The target is a TlpA family protein disulfide reductase from Actinomycetes, a relative of thioredoxin. The site in question is a patch of helix, strand and loop where exposed hydrophobic side chains lie among positively charged ones.

Target sequence: MRLARLVVTAAAVALLAGCSSSTQADETTGGFVAGDGSITAPEVGERKPAPALEGESLDGDPIALEDFAGKTVVVNVWGSWCAECRVEAPAFAAVDAETGDDVQFLGINIRDSRAAAKAYDENFGITYPSLYDPSGKTVLGFRDSLPSMAVPTTWVIASDGTVAARMLGSVSESTLRGLIDDAKASDG

The starting design, a 66-residue minibinder: QYDDEFFEELYEEFEDVLENYEDIEFIEHQMENGVILIPVPANGDRSPEEMRERFRRFRERFRRRR

A model of the two together, with the target as the first chain:
């Protein structure tokens, strides 16, 4: 009786193991979580009022968040000394240029000189105003809604004056558009 | 490693300074992809060095839980 054969264990091959050469999911452990892990967006009924933000622009003109009542407002905390702020600045300039009169961008410039802050805006083509806040205390206004002690931070304020989202760390153009679109979609 | 839970606990760690002083300054602590603002009472009740050390201990405790 011949029973040859022959079922070879194939295959040491298939396991490919590990194509793991491109698995970067855990490299964010050394810093801010990029993207989804850094976004907080409460449900519409759980949103809290934005703080009163008041002061002077980089040019010394009076400016307040209330000046933009009824708009979606994108608030961005930044400083010219901040490397990650420089990384995201092109996205802010691009999205601001795309949005209409129903969206207002507002910077909060902290721990900076007016001259350095103005040079930053010029360098990145940013034309929306910033509150000049060298002490950084304006950021604390968000403590009862979506607090932050990080730079950069972005808040999106819905047209009803409530805080719709907070992004910690730098934001991409596509994420920024998504946050704005979501806040506008909740306009009731 | 620094997510929304980290920043919520960070705010709580410094709540005594953030809520009890009218004048606060910030010192920057550079992270890999952003900056943490460490609060310091402007009136000198706490030194910048003390507040940095307090942040360092907080960060260590947070890491041990993870």
């Amino acid at each position: 009786m011949r029973l040859a054969r022959l079922v070879v264990t194939a295959a040491a091959v298939a396991l490919l193991a590990g194509c793991s050469s491109s698995t970067q999911a855990d490299e964010t452990t050394g810093g801010f979580v990029a993207g989804d892990g850094s976004i907080t967006a409460p449900e519409v009924g759980e949103r809290k009022p934005a703080p009163a933000l008041e002061g002077e622009s980089l040019d010394g003109d009076p400016i307040a968040l209330e000046d933009f009542a009824g708009k979606t407002v994108v608030v961005n905390v930044w400083g010219s000394w901040c490397a990650e702020c420089r990384v995201e600045a092109p996205a802010f300039a691009a999205v601001d240029a795309e949005t209409g009169d129903d969206v207002q961008f507002l910077g909060i410039n902290i721990r900076d000189s007016r001259a350095a802050a103005k040079a930053y805006d010029e360098n990145f083509g940013i034309t929306y105003p910033s509150l000049y806040d060298p002490s950084g205390k304006t950021v604390l206004g968000f403590r009862d809604s979506l607090p932050s002690m990080a730079v950069p931070t972005t808040w999106v304020i819905a047209s009803d004056g409530t805080v719709a989202a907070r992004m910690l760390g730098s934001v991409s153009e596509s994420t920024l558009r998504g946050l704005i679109d979501d806040a506008k979609a909740s306009d009731g | 490693q620094y997510d929304d839970e980290f920043f919520e606990e960070l705010y709580e760690e410094f709540e005594d300074v953030l809520e009890n002083y009218e004048d606060i300054e910030f010192i920057e602590h550079q992270m890999e992809n952003g900056v943490i603002l460490i609060p310091v009472p402007a009136n000198g009740d706490r030194s910048p060095e003390e507040m940095r050390e307090r942040f360092r201990r907080f960060r260590e405790r947070f890491r041990r839980r993870r």

At the outset, the binder's first helix lay against target residues including L140, M149 and L168. Its first strand ran past the target's W81 and R111, while its second formed backbone hydrogen bonds with the target's M149 and V151. Each candidate was made by mutating the running best, the top design up to that point. All structures and binding changes here were computed, not measured.

## Candidate 1: P39L

The P39L variant was compared with the starting design, and its predicted binding was far worse. In the binder's second strand, proline had rested against the target's M149. Leucine did too, but the binder shifted and its M31 lost touch with the target's F32. Proline restricts the backbone, so it may have held the strand in a useful shape. The starting design remained the running best.

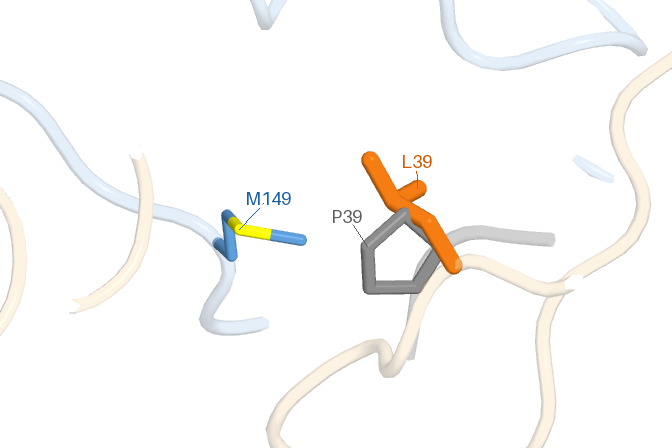
P39L beside the target's M149, with the old side chain in gray, the new one in orange and the target residue in blue. Throughout, dashed lines are the polar contacts of just the one model drawn; only those that persist from model to model count as bonds in the text.

## Candidate 2: Y11F

For Y11F, the computed verdict was a roughly equivalent binder. Removing the hydroxyl from this first-helix residue preserved its contacts with the target's R143, P147 and M149 and added L140. As the pose adjusted, the binder's F7 reached the target's P147 and S148, but its D4 lost a hydrogen bond to the target's T40. Gains and losses may have cancelled, and tyrosine stayed.

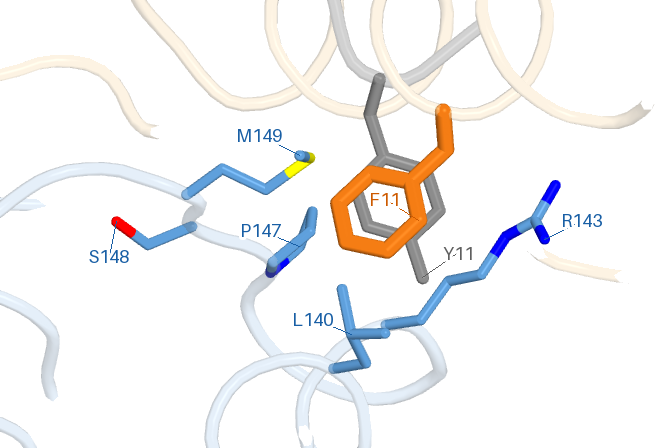
Y11F among the target's L140, R143, P147, S148 and M149.

## Candidate 3: M31T

With M31T, the binder's predicted hold on the target became tighter. Both side chains at this loop position touched the target's F32. The gains came elsewhere, as backbone hydrogen bonds joined the binder's Y2 to the target's V33 and the binder's E32 to the target's G30. The shorter threonine perhaps let the chains draw closer. This became the running best.

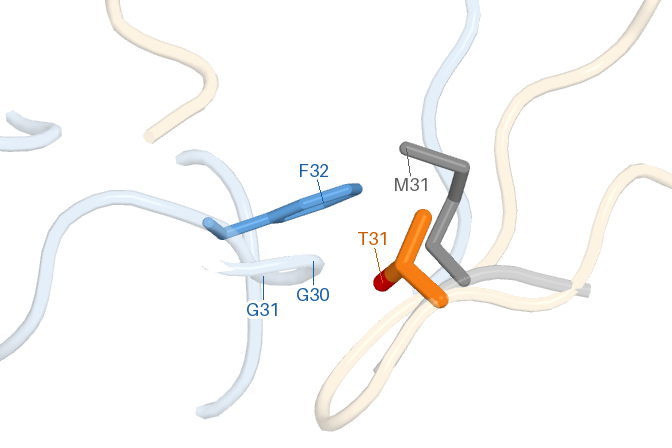
M31T next to the target's G30, G31 and F32.

## Candidate 4: V35N

The sequence containing V35N was predicted to bind more loosely. Like valine, asparagine at this second-strand position lay against the target's W81 and paired with the backbone of V151. However, the binder moved, and its Y2 came away from the target's G31 and F32. A polar amide is probably a poorer neighbour for the tryptophan ring, and asparagine favors strands less than valine does. The mutation was dropped.

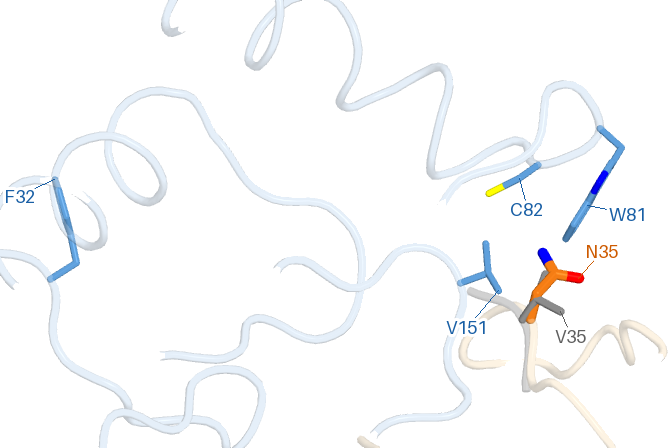
V35N with the target's F32, W81, C82 and V151.

## Candidate 5: L10W

Set against the running best, L10W was judged to have better predicted binding. Leucine in the first helix had touched only the target's M149, whereas tryptophan spanned both M149 and L140. The binder resettled, with its Y11 hydrogen bonding to the backbone of the target's L140 and its F7 meeting the target's P147 and S148.

The binder's Y2 gave up its backbone bonds to the target's G31 and V33, but fuller coverage of the hydrophobic patch apparently outweighed that loss. L10W was carried forward alongside M31T.

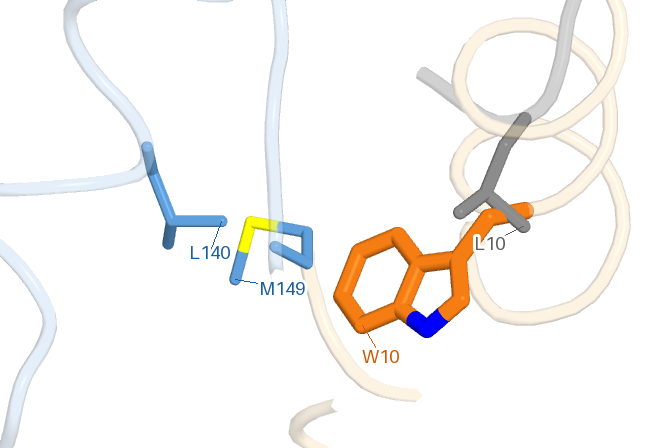
L10W beside the target's L140 and M149.

## Candidate 6: V35F

The verdict on V35F was a binder of about equal predicted strength. Phenylalanine preserved the second strand's contact with the target's W81 and its backbone bond to V151, and also reached C82. Together with V35N, this suggested that hydrophobic character mattered more here than size. Valine was retained.

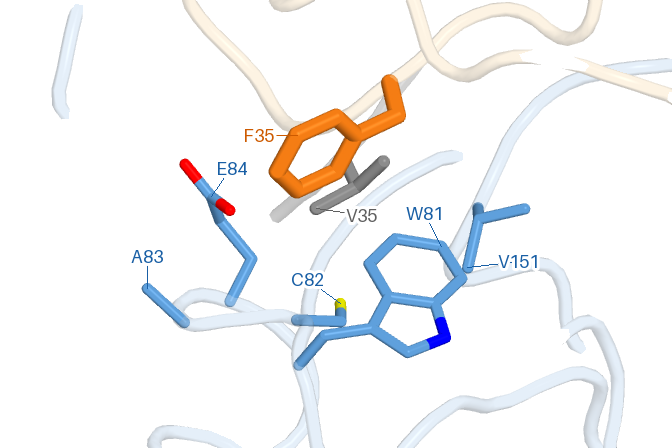
V35F near the target's W81, C82, A83, E84 and V151.

## Candidate 7: F26D

F26D left the binder's modelled hold far looser. From the first strand, phenylalanine had covered the target's G136, K137, L140 and M149 while its backbone hydrogen bonded to R111. Aspartate traded all of that for side-chain contact and a salt bridge with R111, and the binder's W10 also lost the target's L140. The new charge pair seemed a poor substitute for the nonpolar packing, and the running best stood.

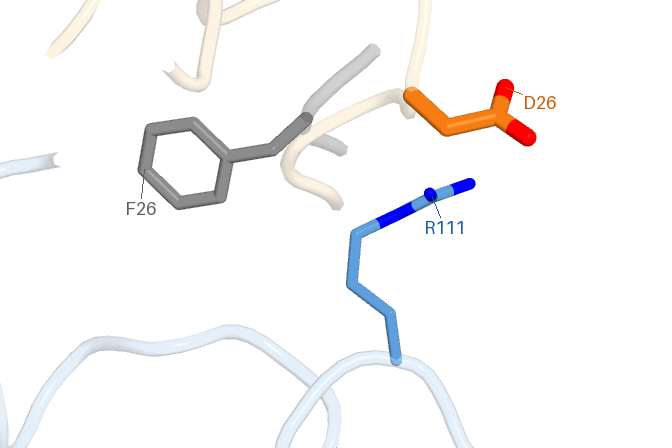
F26D and the target's R111, with the old binder laid onto the new pose.

## Candidate 8: Y11R

The sequence carrying Y11R was expected to bind far more loosely. Tyrosine had nestled among the target's L140, R143 and M149 and hydrogen bonded to the L140 backbone. Arginine found a salt bridge with the target's D144, but lost L140 and M149 and placed its positive charge beside that of R143. Since phenylalanine had been tolerated earlier, the missing ring and charge repulsion were likelier causes than the missing hydroxyl. Y11R was discarded.

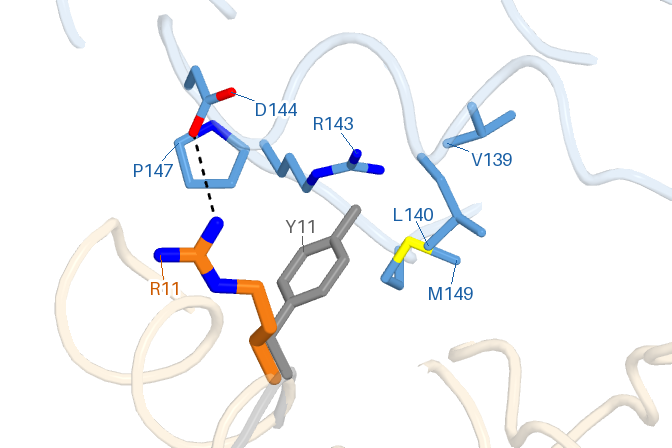
Y11R among the target's V139, L140, R143, D144, P147 and M149.

## Candidate 9: E22Q

When E22Q was weighed against the running best, its computed binding was about the same. This loop glutamate had used its backbone to hydrogen bond with the target's K137, which glutamine only grazed. Neither that bond nor the negative charge appeared to contribute much, and the mutation was not kept.

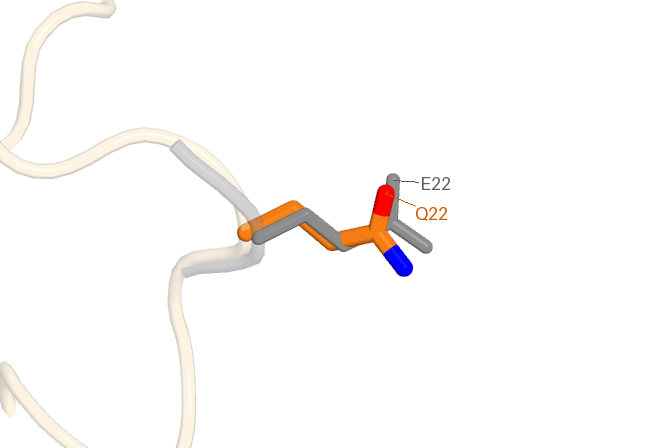
E22Q, with no target residue near enough to be drawn.

## Candidate 10: E25K

For E25K, the prediction was an essentially equivalent binder. Neither glutamate nor lysine at this first-strand position made lasting contact with the target, which probably explains why reversing the charge mattered so little. The binder's V35 gained some packing against the target's V151, but the running best was unchanged.

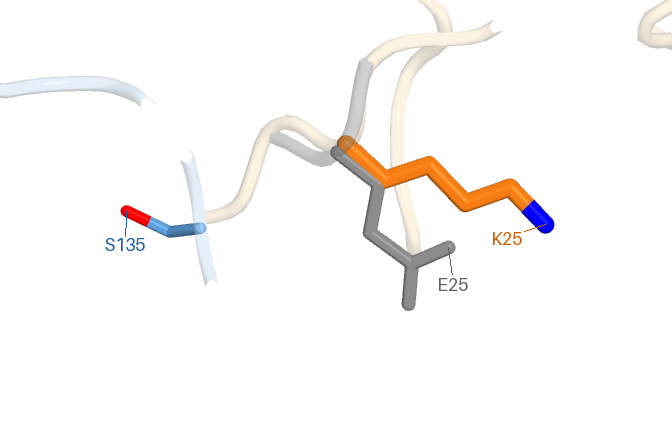
E25K shown with the target's S135.

## Candidate 11: W10M

The effect of W10M was a looser predicted hold. Methionine still touched the target's M149 but, like the original leucine, missed L140. The binder's Y11 also lost its hydrogen bond to that residue's backbone, and a new salt bridge from the binder's E19 to the target's R143 did not make up the difference. The broad tryptophan ring seemed to supply what the slimmer side chains could not, so it stayed.

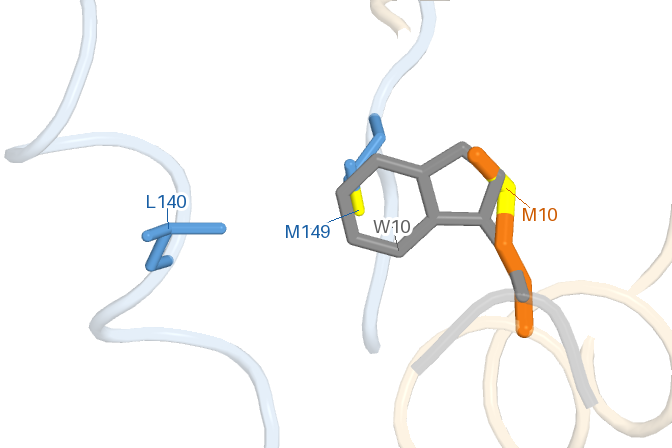
W10M beside the target's L140 and M149.

## Candidate 12: F26M

The sequence containing F26M was predicted to bind more tightly. Methionine gave up the ring's contacts with the target's K137 and M149, but kept G136, L140 and the backbone bond to R111. It also gained a backbone-to-backbone hydrogen bond with the target's S135.

Nearby, the binder's D23 and E25 formed salt bridges with the target's K137 and R111, respectively, although the binder's E22 lost its bond to that lysine. A flexible hydrophobic side chain may have let the first strand settle closer while still covering the target's L140. F26M joined the running best.

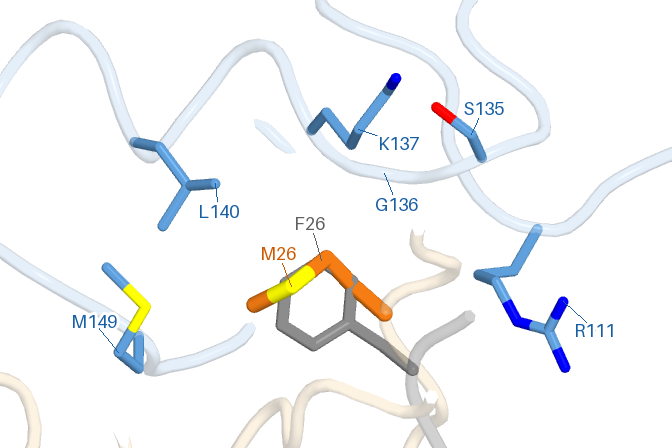
F26M among the target's R111, S135, G136, K137, L140 and M149.

## Candidate 13: E22R

Compared with the new running best, E22R was judged about equivalent in modelled binding. Glutamate and arginine alike only brushed the target's K137 from this loop. The binder's neighbouring D23 lost its salt bridge to that lysine at little apparent cost, suggesting that the pairing was dispensable. Glutamate remained.

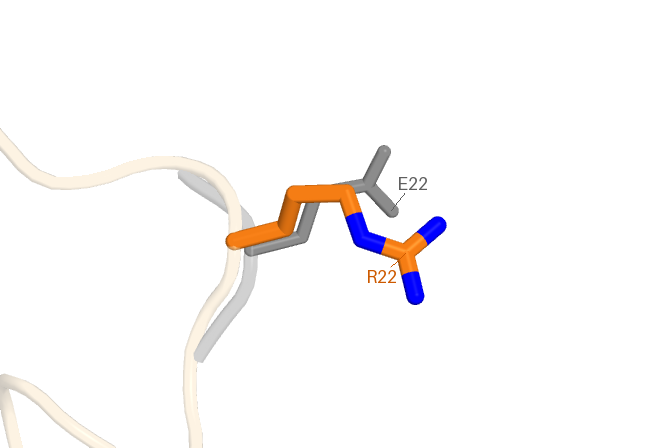
E22R, with no target residue within drawing distance.

## Candidate 14: R66N

The computed verdict on R66N was a binder of much the same strength. This C-terminal position had no persistent contact with the target as either arginine or asparagine, so there was presumably little to gain or lose. The mutation was left out.

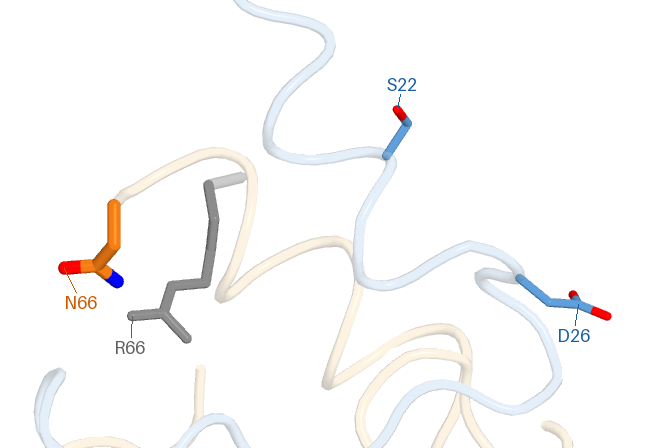
R66N shown with the target's S22 and D26.

## Candidate 15: M26K

With M26K, the predicted hold became far looser. Lysine kept the backbone bond to the target's R111, hydrogen bonded to the S135 backbone and touched M149, but it lost methionine's contacts with G136 and L140. The binder shifted, breaking the salt bridges made by its D23 and E25, though its E15 gained one with the target's R143. Lysine resembles methionine in length and flexibility, so charge was the likely problem, as it may have been for aspartate. Methionine was retained.

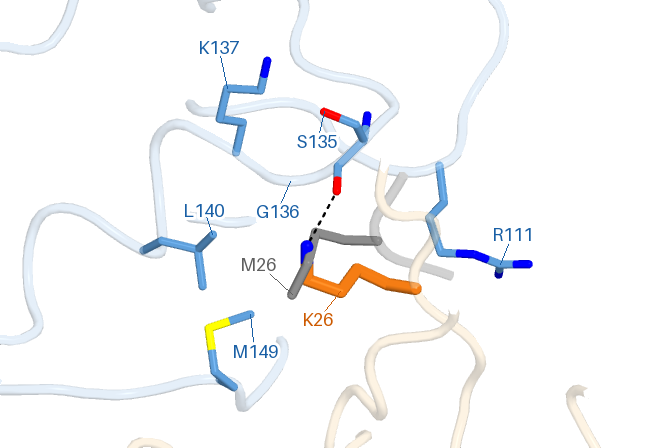
M26K among the target's R111, S135, G136, K137, L140 and M149.

## The best design and what the target wants

The overall best was candidate 12, which combined M31T, L10W and F26M. Its predicted binding was far better than that of the starting design, and its interface was modelled with confidence.

Final sequence: QYDDEFFEEWYEEFEDVLENYEDIEMIEHQTENGVILIPVPANGDRSPEEMRERFRRFRERFRRRR

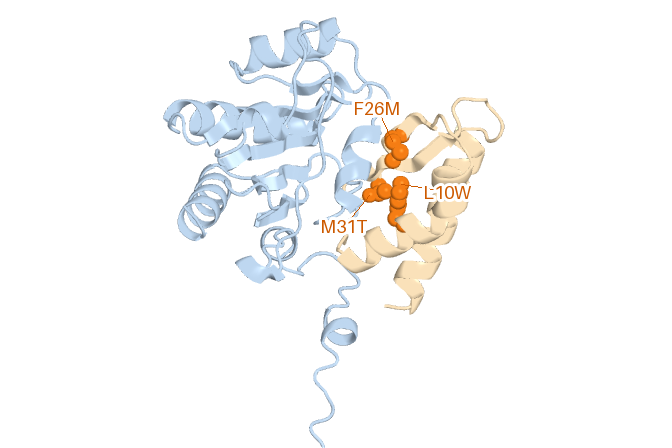
The whole final complex, with the target in pale blue, the binder in pale orange and the side chains changed by L10W, F26M and M31T as orange spheres.

The predictions favor a binder that covers the target's L140 and M149 with nonpolar side chains. On the binder's first helix, that means tryptophan at position 10 and an aromatic ring at 11, flanked by F7 and L18. On the first strand, position 26 needs an uncharged, hydrophobic residue, with methionine preferred to phenylalanine. On the second, positions 35 and 37 pair with the target's backbone, and 35 suits valine or phenylalanine against the target's W81.

Around this core, the binder's D4, D23, E25 and E28 form salt bridges with the target's R166, K137 and R111, although their individual worth was not established. The predictions also favor threonine over methionine at binder position 31 and proline over leucine at 39, perhaps for their effects on shape, since neither is part of the final interface. Positions 22 and 66 tolerated the mutations tried.

The things to avoid in the binder are a charge of either sign at 26, arginine at 11, a slimmer side chain at 10 and polar asparagine at 35. In these predictions, a new salt bridge never repaid the loss of hydrophobic contact with the target's L140.